# Tuning a minibinder against a Blastocatellia four helix bundle protein

A tyrosine stands out on this face of the target, a four helix bundle protein from Blastocatellia. Its ring sits beside a glutamate, on a helical surface rich in alanine and other aliphatic residues.

Target sequence: MDKFELEKRTKRFALRIIAFAASLPQSKACAVIEYQLVKAGTSVGANYREANRGESRADFSHKIAIVEKECSESQYWLELCEEAELGNRDQRRWLLQESGELLAIFTSVGRSTKANRVRA

Starting minibinder, 63 residues: QDLERELTPEEAEEYKKRVVSWFSVGAKETGKEDKVPEFFQALQPARTAEEIAETAIEHLQKL

Predicted structure:
Amino acid sequence: MDKFELEKRTKRFALRIIAFAASLPQSKACAVIEYQLVKAGTSVGANYREANRGESRADFSHKIAIVEKECSESQYWLELCEEAELGNRDQRRWLLQESGELLAIFTSVGRSTKANRVRA
Amino acid sequence: QDLERELTPEEAEEYKKRVVSWFSVGAKETGKEDKVPEFFQALQPARTAEEIAETAIEHLQKL
């Protein structure tokens, strides 16, 4: 998967996160969950795009670590929604699956980047 | 669903309200409440869920 395809994939993830959050019940408790999920979910693609715009391997590695963190945080909030049965089940399950796949991808990217930095 | 479908005015108003509320939480956290009116204005031309979400992504990144 090239970097442009992954940028598109992470954007799709962000758009679907926002749509899902907008479907949650309107309450003060859900508003906090919505904001945190949206913040984490949209930060995945934003930081990945910034990583690709950086000029050093150290900057790229740093940004990828942030992307990994945001994937993991998105996963946490989605798991909370799953356990609380909040929102549309099919949308939630798609997002949970995708967050795990993105986390695995970025974990692999991060490991490869750190290995290349050490050798270079 | 279909994020590119043109929303009715009622659907768009509801979606825009939701994203403004999220942005307001973030603006308060970062001390940038003065950015809320700017975000509200940027949302006005959006007519699809995708357009509303893209605007939200752009502005949330600046907080």
């Amino acid at each position: 998967m090239d970097k442009f395809e992954l940028e598109k994939r992470t954007k799709r993830f962000a758009l679907r996160i926002i749509a899902f959050a907008a479907s949650l019940p309107q309450s003060k408790a859900c508003a906090v969950i919505e904001y945190q999920l949206v913040k984490a979910g949209t930060s995945v693609g934003a930081n990945y795009r910034e990583a690709n715009r950086g000029e050093s391997r150290a900057d790229f590695s740093h940004k990828i670590a942030i992307v990994e963190k945001e994937c993991s945080e998105s996963q946490y909030w989605l798991e909370l929604c799953e356990e609380a049965e909040l929102g549309n089940r099919d949308q939630r399950r798609w997002l949970l699956q995708e967050s795990g796949e993105l986390l695995a991808i970025f974990t692999s990217v991060g490991r490869s980047t750190k290995a290349n930095r050490v050798r270079a | 669903q279909d994020l590119e479908r043109e929303l009715t005015p009622e659907e768009a108003e509801e979606y825009k309200k939701r994203v403004v509320s999220w942005f307001s939480v973030g603006a308060k956290e970062t001390g940038k409440e003065d950015k809320v009116p700017e975000f509200f204005q940027a949302l006005q031309p959006a007519r699809t869920a995708e357009e509303i979400a893209e605007t939200a992504i752009e502005h949330l990144q600046k907080l």

All structures here are computed, so every effect on binding is a prediction rather than a measurement. Each variant is compared with the parent sequence, meaning the best design up to that point.

## 1. Val25Ile

Predicted affinity rises with Val25Ile, and the substitution is kept. In binder helix 1, valine rests against target Tyr35. Isoleucine holds that contact and also reaches target Ala31, so its extra carbon probably fills out a hydrophobic patch. Elsewhere, binder Glu50 meets target Leu15.

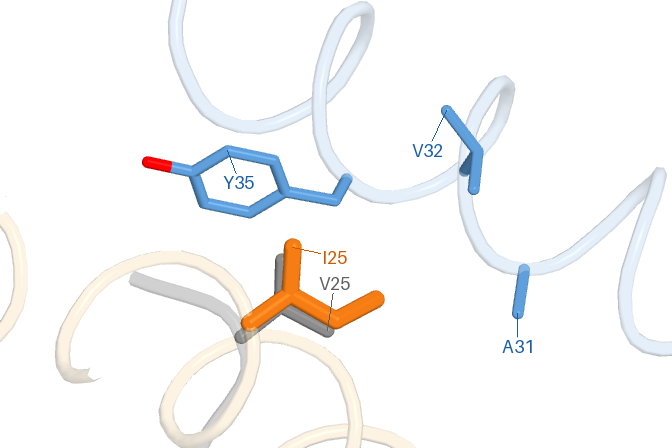
Val25Ile, with the old side chain in gray, the new one in orange, and target Ala31, Val32 and Tyr35 in blue. Each close-up shows one of several predicted models, with close polar atoms joined by dashes; the text counts only contacts that most of the models share.

## 2. Pro37Glu

Pro37Glu leaves predicted binding essentially unchanged and is not adopted. Neither residue makes a lasting target contact from this position in binder helix 2, which may be why the added charge matters so little.

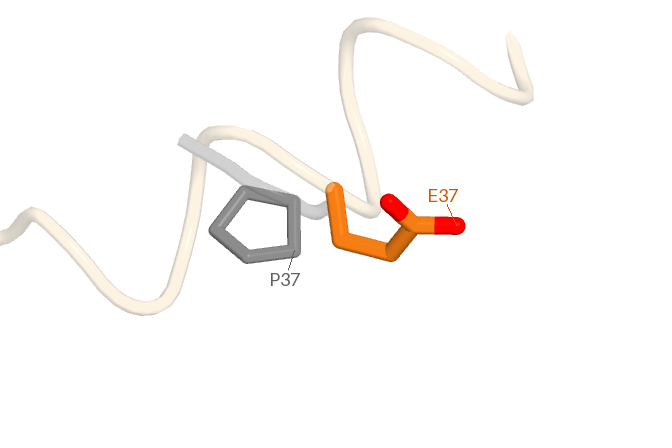
Pro37Glu, with no target residue near enough to draw.

## 3. Arg18Glu/Ile25Glu

Arg18Glu/Ile25Glu underperforms severely in silico. In the parent's helix 1, Arg18 forms a salt bridge with target Glu34 and hydrogen bonds to the backbone of target Ala21, Ala22 and Leu24, while Ile25 covers a hydrophobic patch.

The variant cannot be placed reliably on the target. Charge repulsion at position 18 and a buried carboxylate at position 25 are both plausible causes, but this pair cannot separate them.

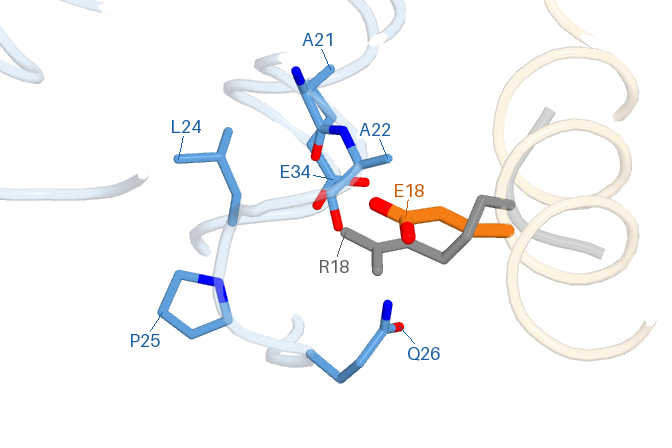
Arg18Glu, with target Ala21, Ala22, Leu24, Pro25, Gln26 and Glu34.

## 4. Ile25Phe

Ile25Phe is predicted to impair binding, so isoleucine stays. The ring still meets target Tyr35 but trades target Ala31 for Val32. Tyr35 also loses its packing with binder Trp22 and its hydrogen bond with binder Glu29, and binder Glu14 no longer bonds to target Gln26. An aromatic ring may be too bulky to fit without disturbing its neighbors.

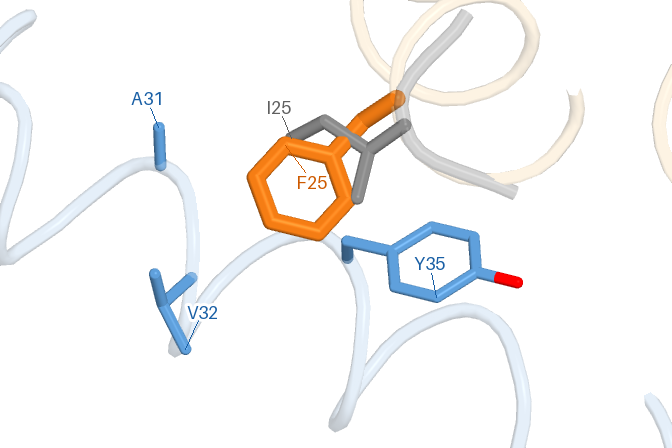
Ile25Phe beside target Ala31, Val32 and Tyr35.

## 5. Tyr15Val/Ile57Trp

With Tyr15Val/Ile57Trp, predicted affinity falls and the pair is dropped. Tyr15, in binder helix 1, lies against target Ile18 and Ala22, whereas valine only grazes Ala22. In binder helix 3, Ile57 contacts target Ile18 and Thr42. Tryptophan keeps Thr42 and reaches target Lys11, Ala14 and Arg49.

Both positions thus give up target Ile18, which may outweigh the new contacts, though neither substitution can be blamed individually.

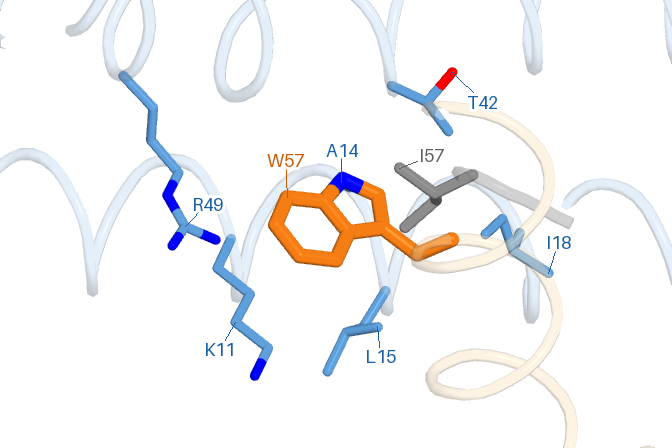
Ile57Trp among target Lys11, Ala14, Leu15, Ile18, Thr42 and Arg49.

## 6. Phe39Leu

Phe39Leu outperforms the parent sequence in silico and is carried forward with Ile25. Neither side chain steadily touches the target from binder helix 2, so the effect is presumably indirect, perhaps through repacking of the binder's helices.

Binder Tyr15 gains packing and a backbone hydrogen bond with target Ala19, and binder Ala53 reaches target Leu15. Meanwhile, binder Trp22 loses contact with target Ala21 and Ala22, along with its hydrogen bond to target Glu34.

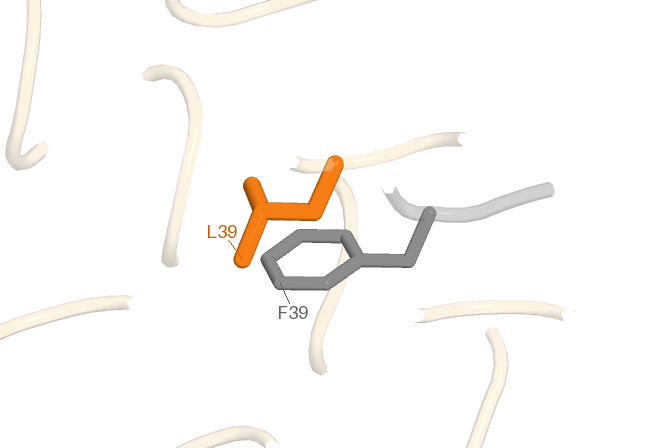
Phe39Leu, with no target residue within drawing distance.

## 7. Ile57Val

Predicted binding is reduced by Ile57Val, which is discarded. Isoleucine nestles against target Ile18 and Thr42, while the shorter valine only skims them and target Leu15. Binder Tyr15 also loses target Ala22. The missing carbon probably leaves the packing loose.

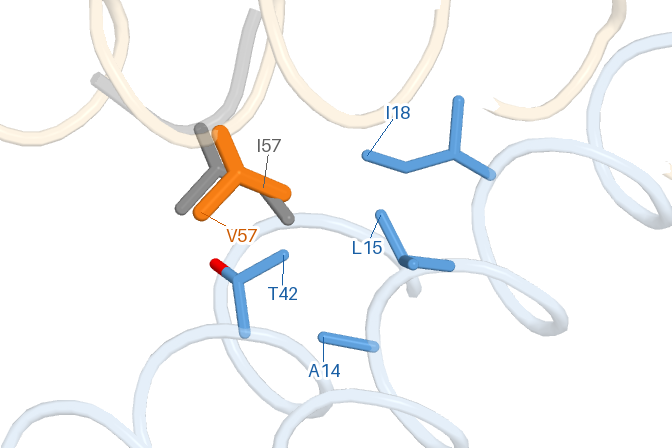
Ile57Val facing target Ala14, Leu15, Ile18 and Thr42.

## 8. Ile57His

The modelled interface deteriorates with Ile57His, so the parent stands. Histidine retains target Thr42 but loses target Ile18, and binder Leu3 leaves target Leu15. New contacts, from binder Ala56 to target Ile18 and from binder Arg18 to the backbone of target Pro25, do not compensate. A flat, polar ring seems a poorer match for this surface than isoleucine.

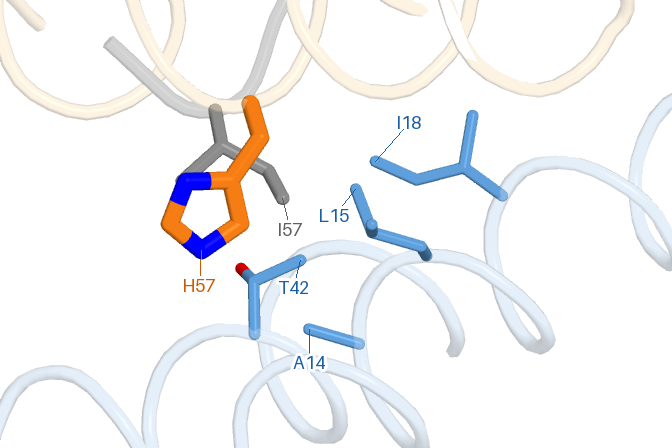
Ile57His facing target Ala14, Leu15, Ile18 and Thr42.

## 9. Leu3Val/Leu60His

Predicted affinity falls sharply with Leu3Val/Leu60His. In the parent, loop residue Leu3 touches target Leu15, and Leu60 in helix 3 sits against target Thr42. The variant has no trustworthy bound arrangement, so its contacts are unknown. Shortening one leucine and making the other polar could each cost hydrophobic packing.

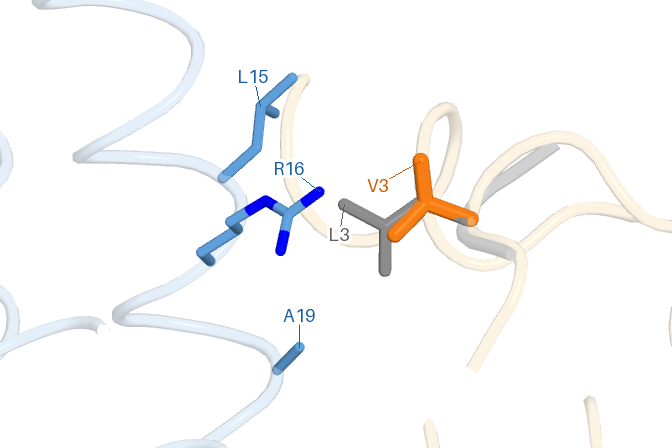
Leu3Val, with the variant superimposed on the earlier design's pose, near target Leu15, Arg16 and Ala19.

## 10. Pro37Glu

Pro37Glu, now in the parent carrying Leu39, again makes no appreciable difference to predicted binding. The position still has no persistent target contact, and proline stays.

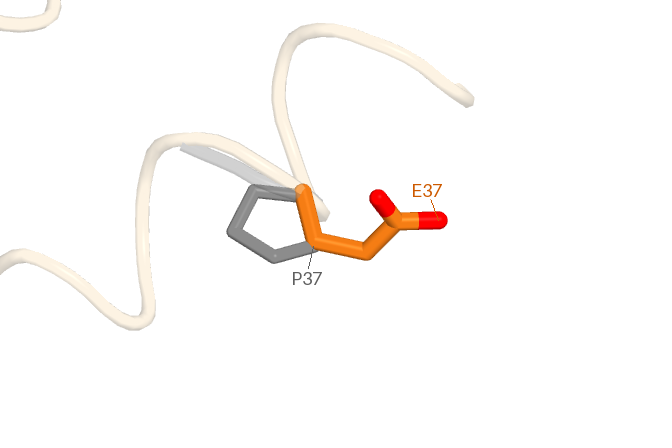
Pro37Glu, with no target residue close enough to show.

## 11. Tyr15Trp/Gln61Trp

Tyr15Trp/Gln61Trp is predicted to impair binding greatly. Binder Trp15 still contacts target Ile18 and Ala19, but lacks tyrosine's packing with target Ala22 and its hydrogen bond to the Ala19 backbone. In binder helix 3, Gln61 only brushes target Ala46, and tryptophan does little more against target Ser43 and Ala46.

Binder Trp22 recovers target Ala21 and its bond to Glu34 without rescuing the variant. Losing the tyrosine hydroxyl may matter, but either substitution could be responsible.

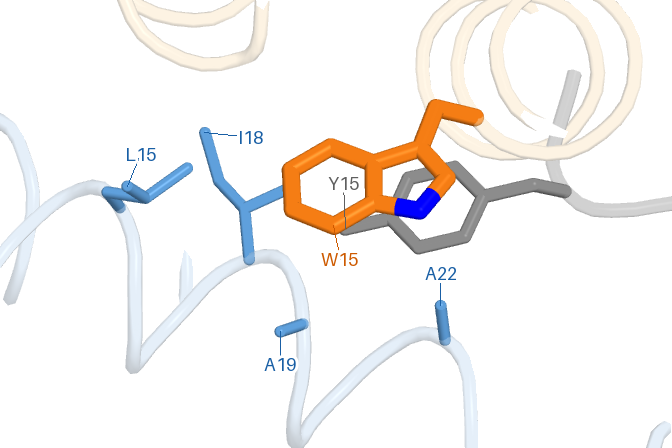
Tyr15Trp next to target Leu15, Ile18, Ala19 and Ala22.

## 12. Tyr15Ile

Tyr15Ile alone makes the modelled interface deteriorate markedly. Tyrosine spans target Ile18, Ala19 and Ala22 and bonds to the backbone, whereas isoleucine holds no stable contact. Binder Trp22 regains its earlier contacts with target Ala21, Ala22 and Glu34, but that is not enough. Hydrophobicity apparently cannot replace tyrosine's reach and hydroxyl group.

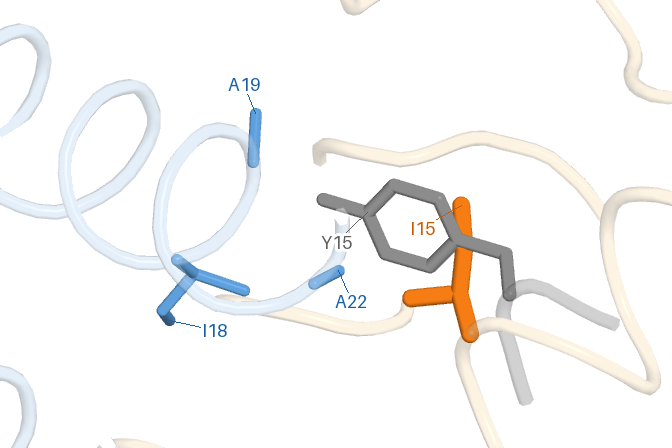
Tyr15Ile next to target Ile18, Ala19 and Ala22.

## 13. Arg18Met

Predicted binding is strongly reduced with Arg18Met. Methionine keeps only the packing against target Ala22, losing the Glu34 salt bridge, the Gln26 contact and the backbone hydrogen bonds. Binder Tyr15 also loses its bond to target Ala19, although binder Leu60 gains target Val38.

Carbonyls left exposed at the end of a helix are good partners for arginine. Methionine offers neither a donor nor a charge, which likely explains the drop.

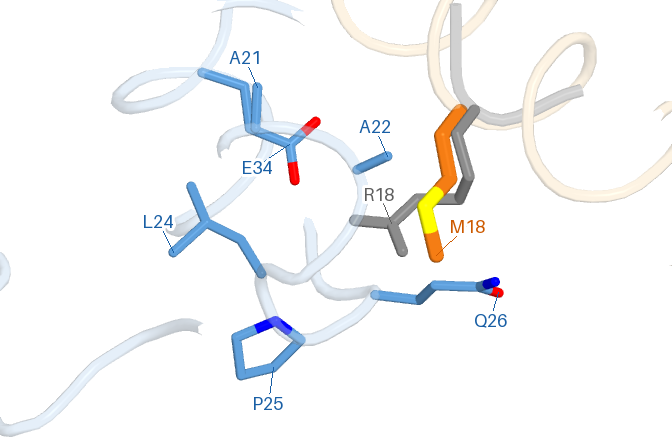
Arg18Met, with target Ala21, Ala22, Leu24, Pro25, Gln26 and Glu34.

## 14. Leu3Ser

Leu3Ser performs about as well as the parent in silico and is not retained. Target Leu15 loses contact with both this loop position and binder Ala53. Binder Glu50 gains a salt bridge with target Lys11, and binder Leu60 reaches target Tyr35. The loop contact appears dispensable, or is offset by these gains.

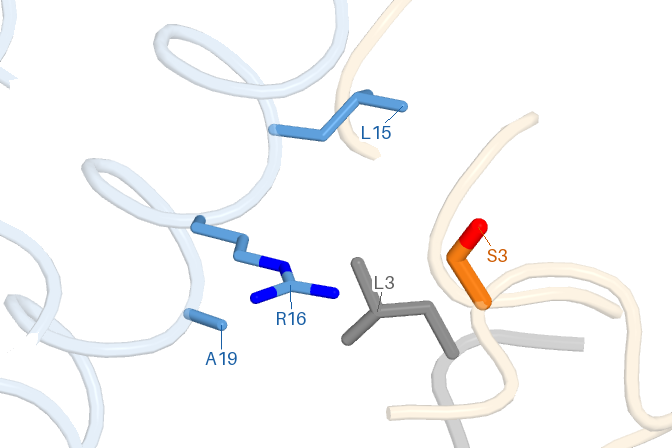
Leu3Ser near target Leu15, Arg16 and Ala19.

## 15. Leu60Ser

With Leu60Ser, predicted affinity falls steeply. Leucine rests on target Thr42, while serine finds no lasting partner. Binder Ile25 also loses target Ala31, though binder Trp22 regains contacts with target Ala21, Ala22 and Glu34.

Position 60 seems to need hydrophobic bulk, possibly for the binder's own fold too. Together with the tolerated Leu3Ser, this makes Leu60His the likelier problem in variant 9, without proving it.

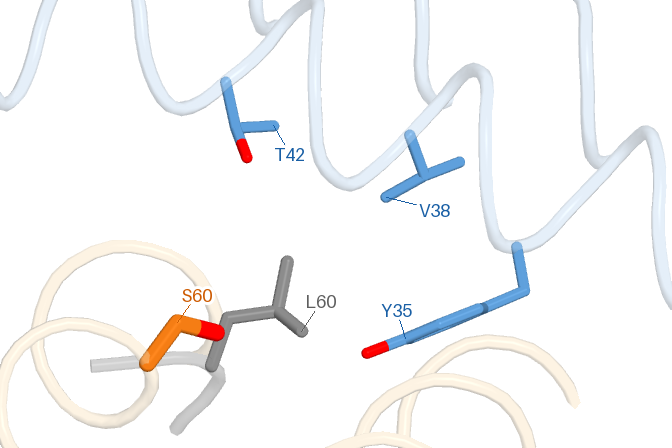
Leu60Ser opposite target Tyr35, Val38 and Thr42.

## 16. Ile25Val/Glu29Ser

Ile25Val/Glu29Ser is predicted to improve binding, and both helix 1 substitutions are kept. Valine touches target Ala31, Val32 and Tyr35, just as isoleucine does in this parent. Binder Glu29 hydrogen bonds to target Tyr35 and pairs with target Lys39, whereas serine merely grazes Tyr35. Binder Ala53 also loses target Leu15.

These contacts do not explain the gain. Glutamate's interactions might not repay the cost of shedding its water, but neither substitution is tested alone in this background.

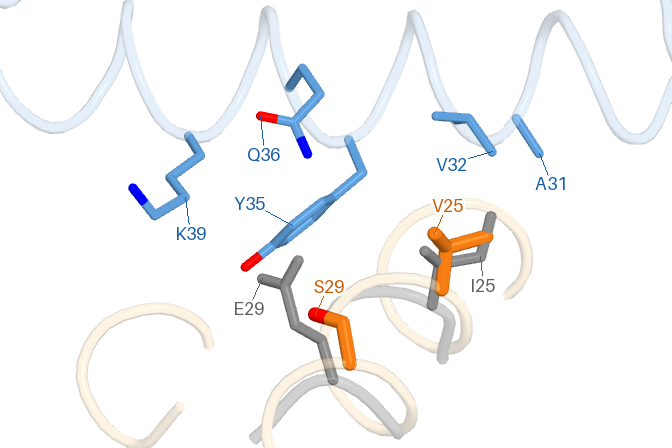
Ile25Val/Glu29Ser, with target Ala31, Val32, Tyr35, Gln36 and Lys39.

## What the predictions favor

The best design overall is variant 16: QDLERELTPEEAEEYKKRVVSWFSVGAKSTGKEDKVPELFQALQPARTAEEIAETAIEHLQKL

It far outperforms the starting design in silico, and its interface is confidently predicted. Because position 25 returns to valine, the net substitutions are Glu29Ser/Phe39Leu.

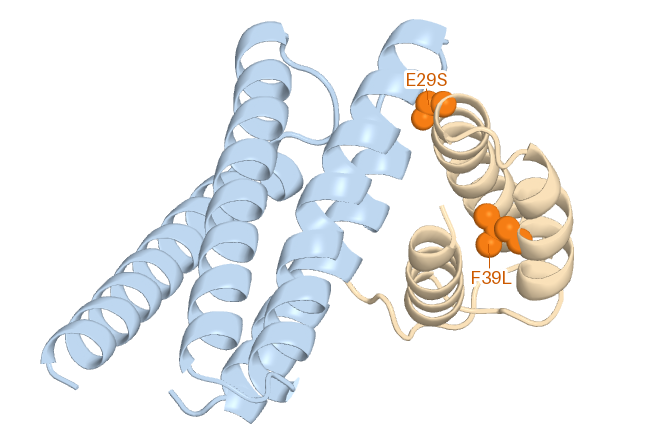
The final complex, with the target in pale blue, the binder in pale orange, and side chains that differ from the start as orange spheres.

In binder helix 1, the predictions favor arginine at position 18, engaging target Glu34 and the nearby backbone, and tyrosine at position 15, lying across target Ala19 and Ala22. Valine or isoleucine suits position 25, against target Tyr35. Binder Trp22 covers target Ile18, Glu34, Tyr35 and Val38, though no variant tests it.

In binder helix 3, they favor Ile57 against target Ile18 and Thr42, and Leu60 against Thr42. Binder Leu39 appears to help indirectly, and Ser29 is favored in combination with Val25. Binder positions 3 and 37 tolerate serine and glutamate, respectively.

The models argue against removing the charge and hydrogen bond donors of binder Arg18, swapping Tyr15 for a branched aliphatic residue, placing a bulky ring at position 25, or making positions 57 and 60 smaller or more polar.